Substitutions in a nanobody designed against PasA

The target is the PasA protein of Halopseudomonas formosensis. The site spans several helical segments, their adjoining loops and the C-terminal tail.

Target sequence: MADELYTRTNQALAFARLALGEWQQAAAATEIGAATRVAYHREHTVFHLYRGLLWLIQEVAEGYRWTLTGTQSVEQLLRAEQIERFPGPELAELAQLMQRSDSWVAGILSAWQQLQAPPARAGAAAGALIVGGAATPSWGLAEADAALASLRAQVERYRQNLQEW

Starting nanobody: QVQLVESGGGLVQPGGSLRLSCVASGFTSSPSWANWFRQAPGKEREFVAGVYIRMDFSYYADSVKGRFTVSRDDAKNTVYLQMNSLKPEDTGVYYCKRILRKEKNYLWGQGTQVTVSS

Predicted complex (target, then binder):
């Protein structure tokens, strides 16, 4: 159980790094299809960042021997009711970050939600201010790179906290 | 021999204040965090507040936010719970809980009684 969660977290970080690198390469390309590859790699980057956060939460819960209830949703796992039932510094910090709209946690969750939403952003495809003709995503390479760095740092901090027990 | 000893409980009128202490002994290093729990008669223990030393972070149950404050004195290996604006529903036995580092287990104190009544 613990080895499985540890492996899943590491894999999500590695896959996010790979997808981000491919995104950077596609963003620098000018051939036909480059915009499609940007979108493809952006989605995979967001996907693996979200799953990395999900596995980190479960890894923390396993370290405390908690059985978290409910869905496999980061937002549900970090509800106030859940934090009060399973009080610990790691999940409480993540829940606090989720409440701050400028945090790396909120950024990953917002980007994930946008992938699930219908294409109500038709204005981006029809926008008069689109630089280079491609839709400008609300969450781009700089945000994804910072989020990956933050997630990696958090994984390291929380694993150190758990081992000091 | 590691121990946690709570103190500072007592009888107080509604609106009053108490300061609880949790003194740890037998530990060779500062623990990473401590939590306060309480238990009313016939109820399960419920989380009250936590202080997370390595993260410089405190967290409170909704029912006590704004009224209770956790703090610590690392030189004395002591964690405090300052309880203000006490209500009858705050009545219960208050416990501190800390971690045993090598066993990945928790240590509970014996508890201190807090009674809020007119």

All structures and outcomes here are computed, and none has been confirmed by experiment.

In the starting model, nanobody framework residues F37 and F47 rest on target P87, while CDR2 covers target G88, P89 and the following helix. CDR1 reaches target Y64 and P89, and CDR3 meets target R65, E164 and W165. Each mutant is made from, and compared with, the parent sequence, meaning the best design so far. All substitutions are in the nanobody.

R101I, in CDR3, is predicted to boost binding. The arginine lies against target E164 and W165 and hydrogen-bonds to the E164 backbone. Isoleucine keeps W165 and gains target Y64, suggesting that a compact nonpolar group between these aromatic residues outweighs the lost bond. R101I enters the parent sequence.

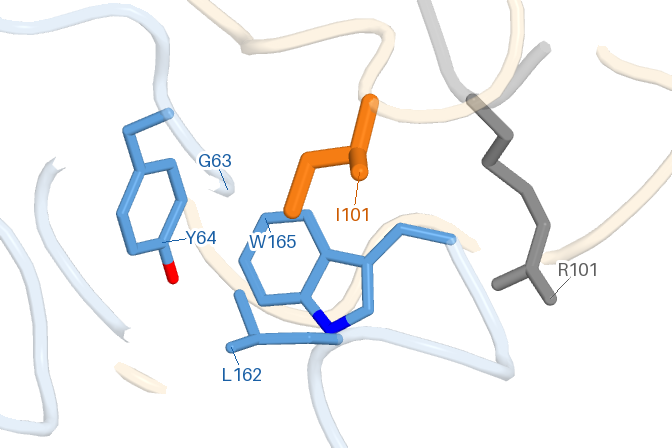
R101I near target Y64, L162 and W165, with the old binder laid onto the new pose, the old side chain gray, the new one orange and target residues blue. Each close-up shows one of several predicted models, with close polar atoms joined by dashes; some don't hold up in repeat predictions, and the text doesn't count them.

Y59M, in CDR2, is predicted to diminish binding sharply. The tyrosine sits against target I83 and A92, and with methionine the nanobody has no reliable placement. A flexible chain may be a poor substitute for the flat ring.

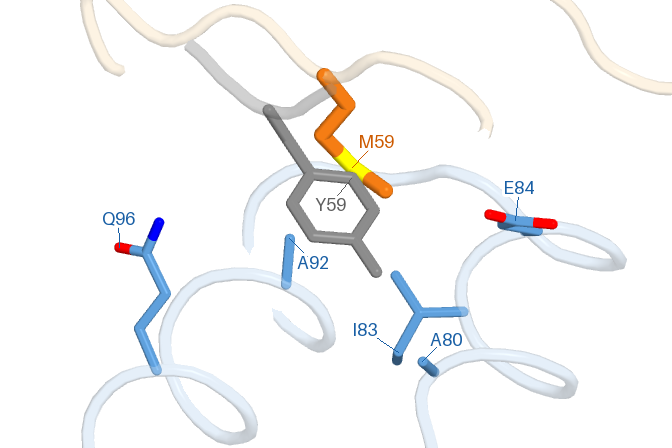
Y59M beside target I83, E84 and A92.

A large predicted loss of binding also follows Y59K. The complex becomes uncertain, possibly because lysine brings a charge to where tyrosine covers the nonpolar target residues I83 and A92.

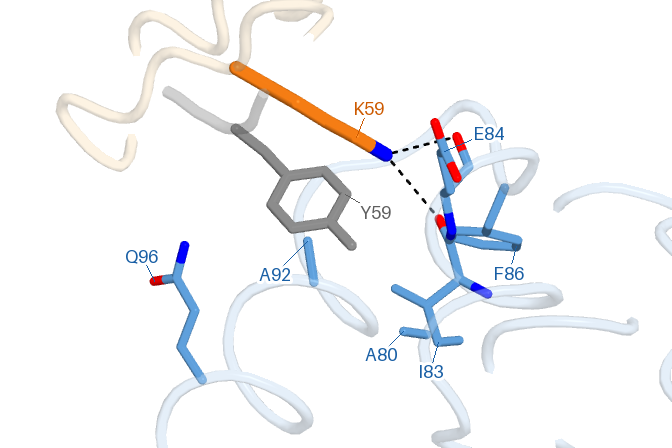
Y59K with target I83, F86 and A92.

Y59F is predicted to diminish binding greatly. Phenylalanine retains the ring that meets target I83 and A92, yet no dependable pose emerges. This points to a role for the hydroxyl, which the parent's contacts do not explain.

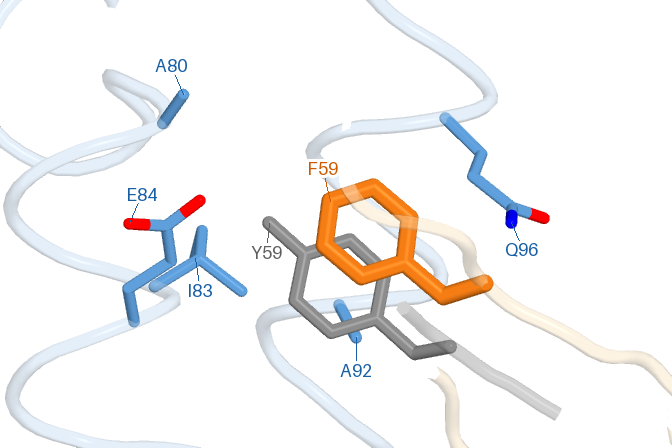
Y59F near target I83, A92 and Q96.

K104N, in CDR3, leaves predicted binding essentially unchanged. Both residues touch target R65, although the hydrogen bond from the nanobody backbone to R65 disappears. Neither that bond nor the charge seems important at this stage, and the parent sequence keeps K104.

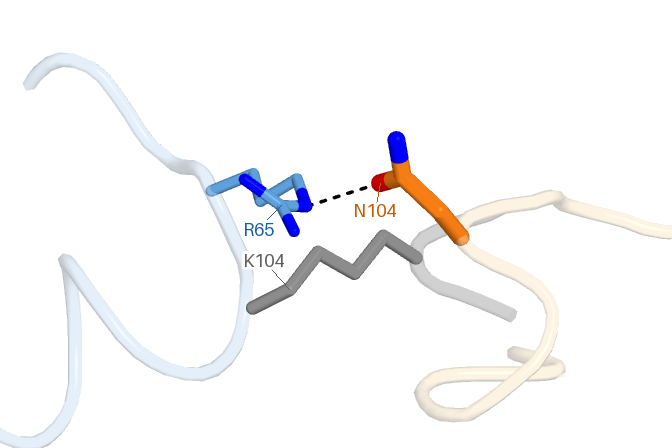
K104N beside target R65.

In CDR2, Y52M is predicted to diminish binding severely. The tyrosine lies over target G88 and P89 and hydrogen-bonds to the G88 backbone. The mutant cannot be placed with confidence, perhaps because methionine is still bulky but has neither the ring nor the hydrogen-bond donor.

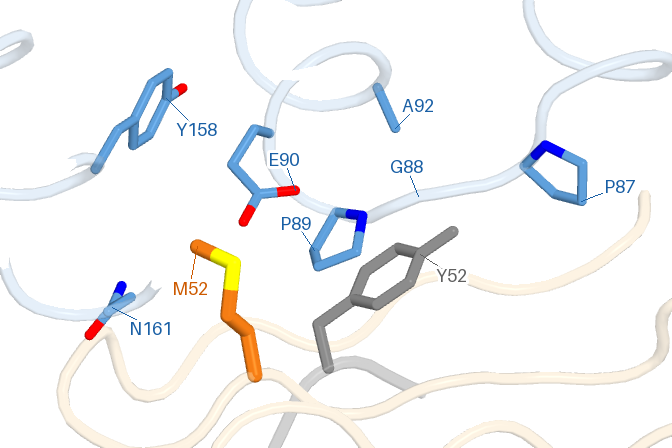
Y52M among target G88, P89 and N161.

Y59H is predicted to diminish binding, though less steeply than the earlier substitutions there. Its pose is uncertain, so contact with target I83 and A92 cannot be assessed. A polar aromatic ring may partly imitate tyrosine.

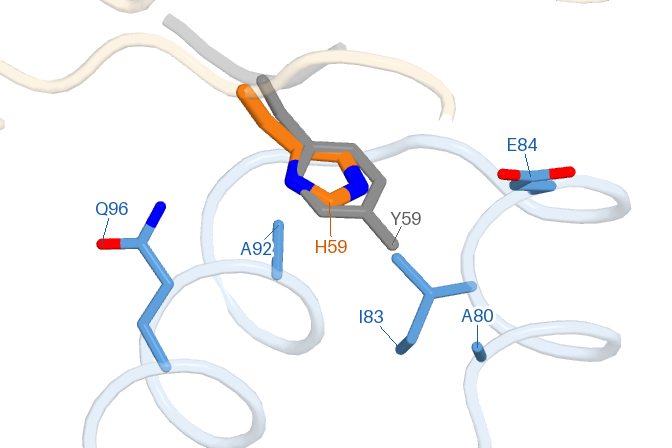
Y59H with target I83, E84 and A92.

The CDR2 pair R54H+M55N is predicted to diminish binding strongly. In the parent, R54 forms a salt bridge with target E164 and a hydrogen bond to target N161, while M55 rests on target P89 and E93. The mutant lacks a well-defined pose. Lost charge or shorter reach could be responsible, and the substitutions cannot be judged separately.

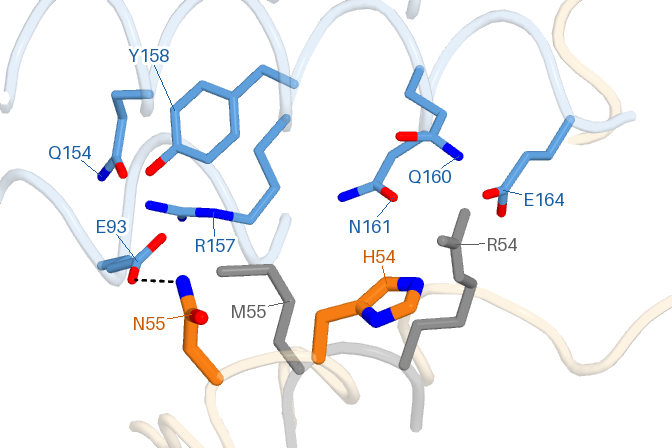
R54H+M55N near target E93, N161 and E164.

With R54L+Y59N, predicted binding falls steeply and no trustworthy complex forms. Leucine cannot reproduce the polar bonds to target N161 and E164, and asparagine offers no ring to target I83 and A92. Given the single mutants, the change at position 59 might suffice to explain this.

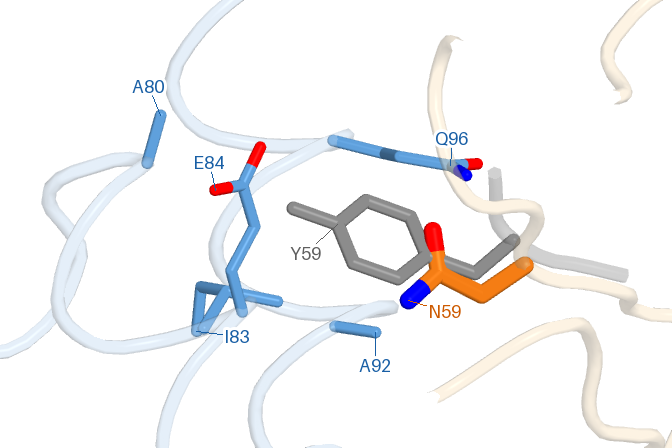
Y59N beside target I83, A92 and Q96.

W33R, in CDR1, is predicted to boost binding greatly. Tryptophan leans on target Y64, P89 and W165. Arginine stays against Y64, hydrogen-bonds to it and to the target N161 backbone, and forms a salt bridge with target E90. Its charged tip appears to satisfy polar groups that tryptophan leaves unused. Meanwhile, nanobody Y52 trades its packing against target G88 for contacts with target N161 and E164. W33R is carried forward.

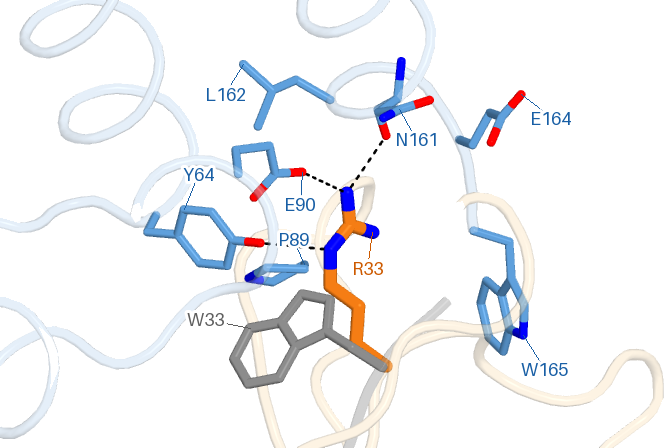
W33R among target Y64, P89, E90 and N161.

Y52N+F57Q is predicted to diminish binding markedly. Both parent CDR2 rings touch target P89, and F57 also covers target A92, E93 and Q96. With amides in their place, the pose is unreliable. Lost nonpolar surface is a plausible cause, although neither substitution is tested alone.

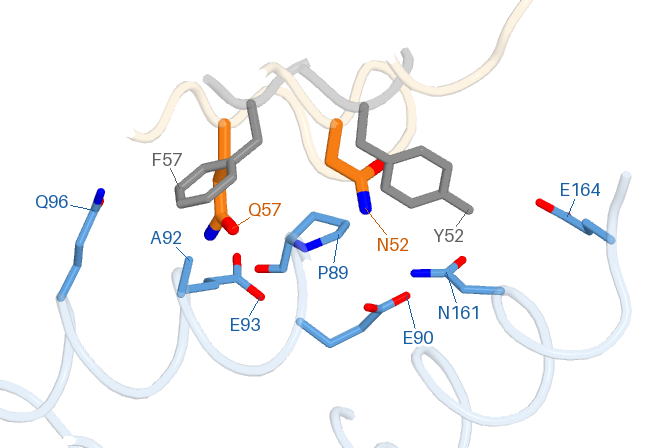
Y52N+F57Q laid onto the earlier design's pose, near target P89, A92, E93 and Q96.

S30D+S32T, in CDR1, brings a large drop in predicted binding. Both serines only graze target W165, so their contacts do not explain why the mutant has no settled pose. Repulsion between aspartate and the acidic target tail is one possibility, and crowding by threonine another.

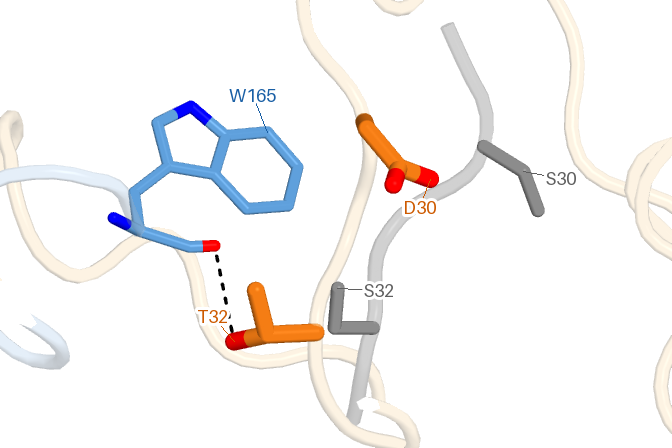
S30D+S32T next to target W165.

R33F is predicted to diminish binding sharply. Phenylalanine fits against target Y64 and P89 but gives up the salt bridge to target E90 and the hydrogen bonds to target Y64 and N161. Both aromatic residues tried here fare much worse than arginine, which supports the importance of its polar bonds.

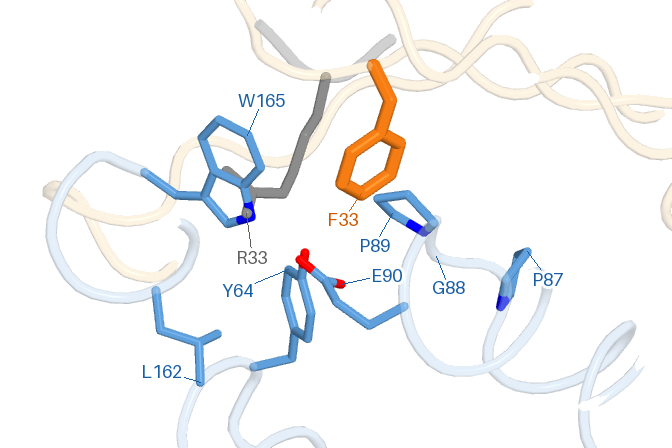
R33F with target Y64, P89 and E90.

Together, S30N+Y52A are predicted to boost binding. Position 30 still only brushes target W165. Alanine keeps contact with target P89 while giving up target N161 and E164, which nanobody M55 and I101, respectively, now touch. Removing the ring may let its neighbours settle closer, as the larger methionine might not, although Y52M was tried before W33R. Neither substitution can be credited alone, and both join the parent sequence.

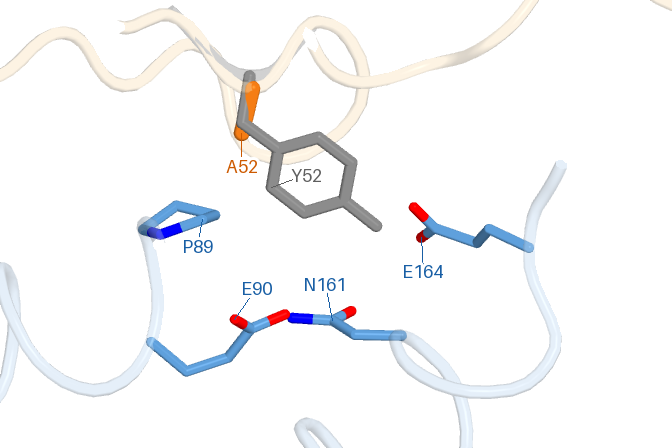
Y52A near target P89, N161 and E164.

N30Q+F57N is predicted to diminish binding greatly. N30 has only marginal contact with target W165, whereas F57 spans target P89, A92, E93 and Q96. The mutant has no convincing placement. As with Y52N+F57Q, loss of the F57 ring is a likely but unproven cause.

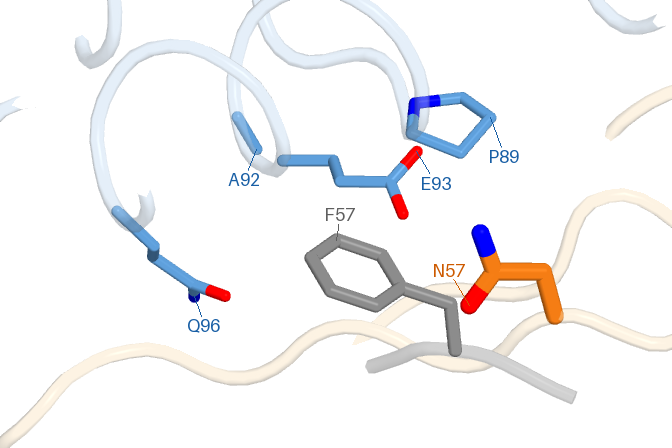
F57N beside target P89, A92, E93 and Q96.

For I101F, the prediction is diminished binding. Isoleucine touches target Y64, L162 and E164, and phenylalanine retains Y64 and L162. Nanobody S32 also loses its hydrogen bonds to the target W165 backbone, and nanobody R33 its packing against Y64. The larger ring may push these neighbouring contacts apart.

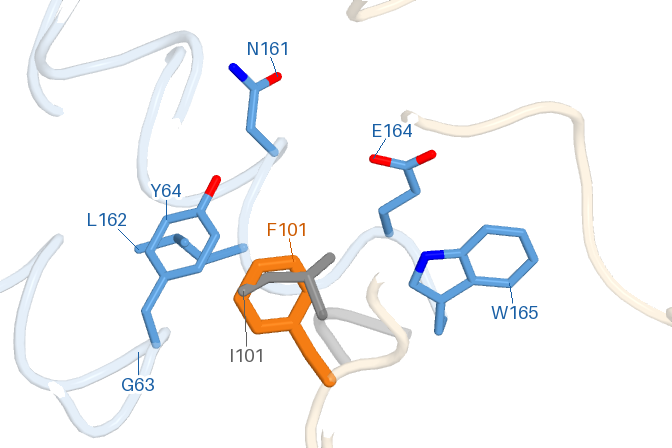
I101F among target Y64, L162, E164 and W165.

P31N+I101E, spanning CDR1 and CDR3, is predicted to diminish binding. Position 31 loses its faint contact with target W165. Glutamate leaves target Y64, L162 and E164 and merely skims W165, while nanobody S32 loses hydrogen bonds to the target tail. A carboxylate probably suits this nonpolar patch beside E164 poorly, though removing proline may also loosen CDR1.

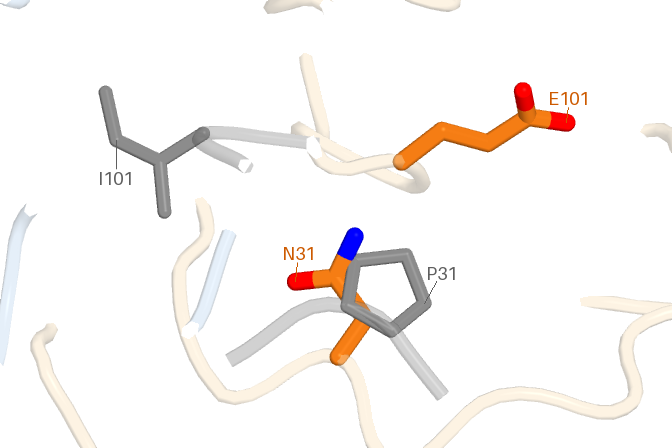
P31N+I101E, with the old binder laid onto the new pose and no target residue close enough to draw.

The best design is S30N+W33R+Y52A+R101I. It has a confidently modelled interface, and its predicted binding is far better than that of the starting nanobody.

Final sequence: QVQLVESGGGLVQPGGSLRLSCVASGFTSNPSRANWFRQAPGKEREFVAGVAIRMDFSYYADSVKGRFTVSRDDAKNTVYLQMNSLKPEDTGVYYCKRILIKEKNYLWGQGTQVTVSS

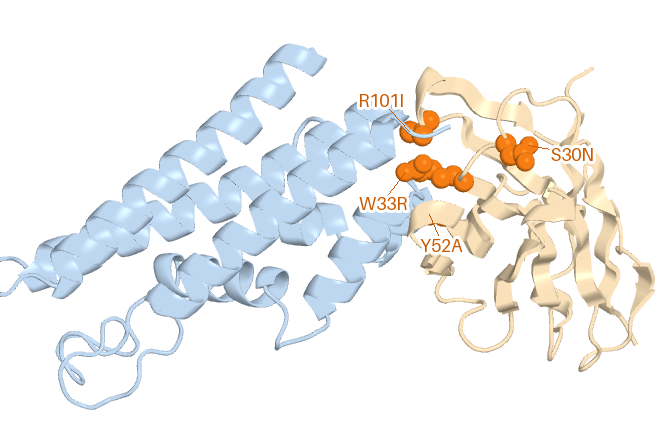
The whole final complex, with the target pale blue, the binder pale orange and the side chains of S30N+W33R+Y52A+R101I as orange spheres.

The predictions favor a binder that combines polar bonds around target E90 and the tail with close packing over the P87–P89 stretch. Nanobody position 33 is best served by arginine, which in the final model pairs with target E90 and E164 and hydrogen-bonds to target Y64 and the N161 backbone. Position 101 suits a medium-sized nonpolar residue such as isoleucine, set against target Y64 and L162. Position 59 prefers tyrosine to every alternative tried; it ends up covering target P87 to P89 and A92, with a hydrogen bond to the G88 backbone.

Paired substitutions give less direct support for keeping nanobody F57, R54, M55 and S32, the last of which hydrogen-bonds to the target tail. Alanine suffices at position 52 alongside R33 and N30, and position 104 tolerates asparagine where tested. Framework F37 and F47 continue to cover target P87 but are never varied. The predictions argue against aromatic residues at nanobody position 33, replacement of Y59, methionine at 52 and a bulky ring at 101. More tentatively, they disfavor amides at 57 and acidic residues at 30 or 101, near the target's negatively charged tail.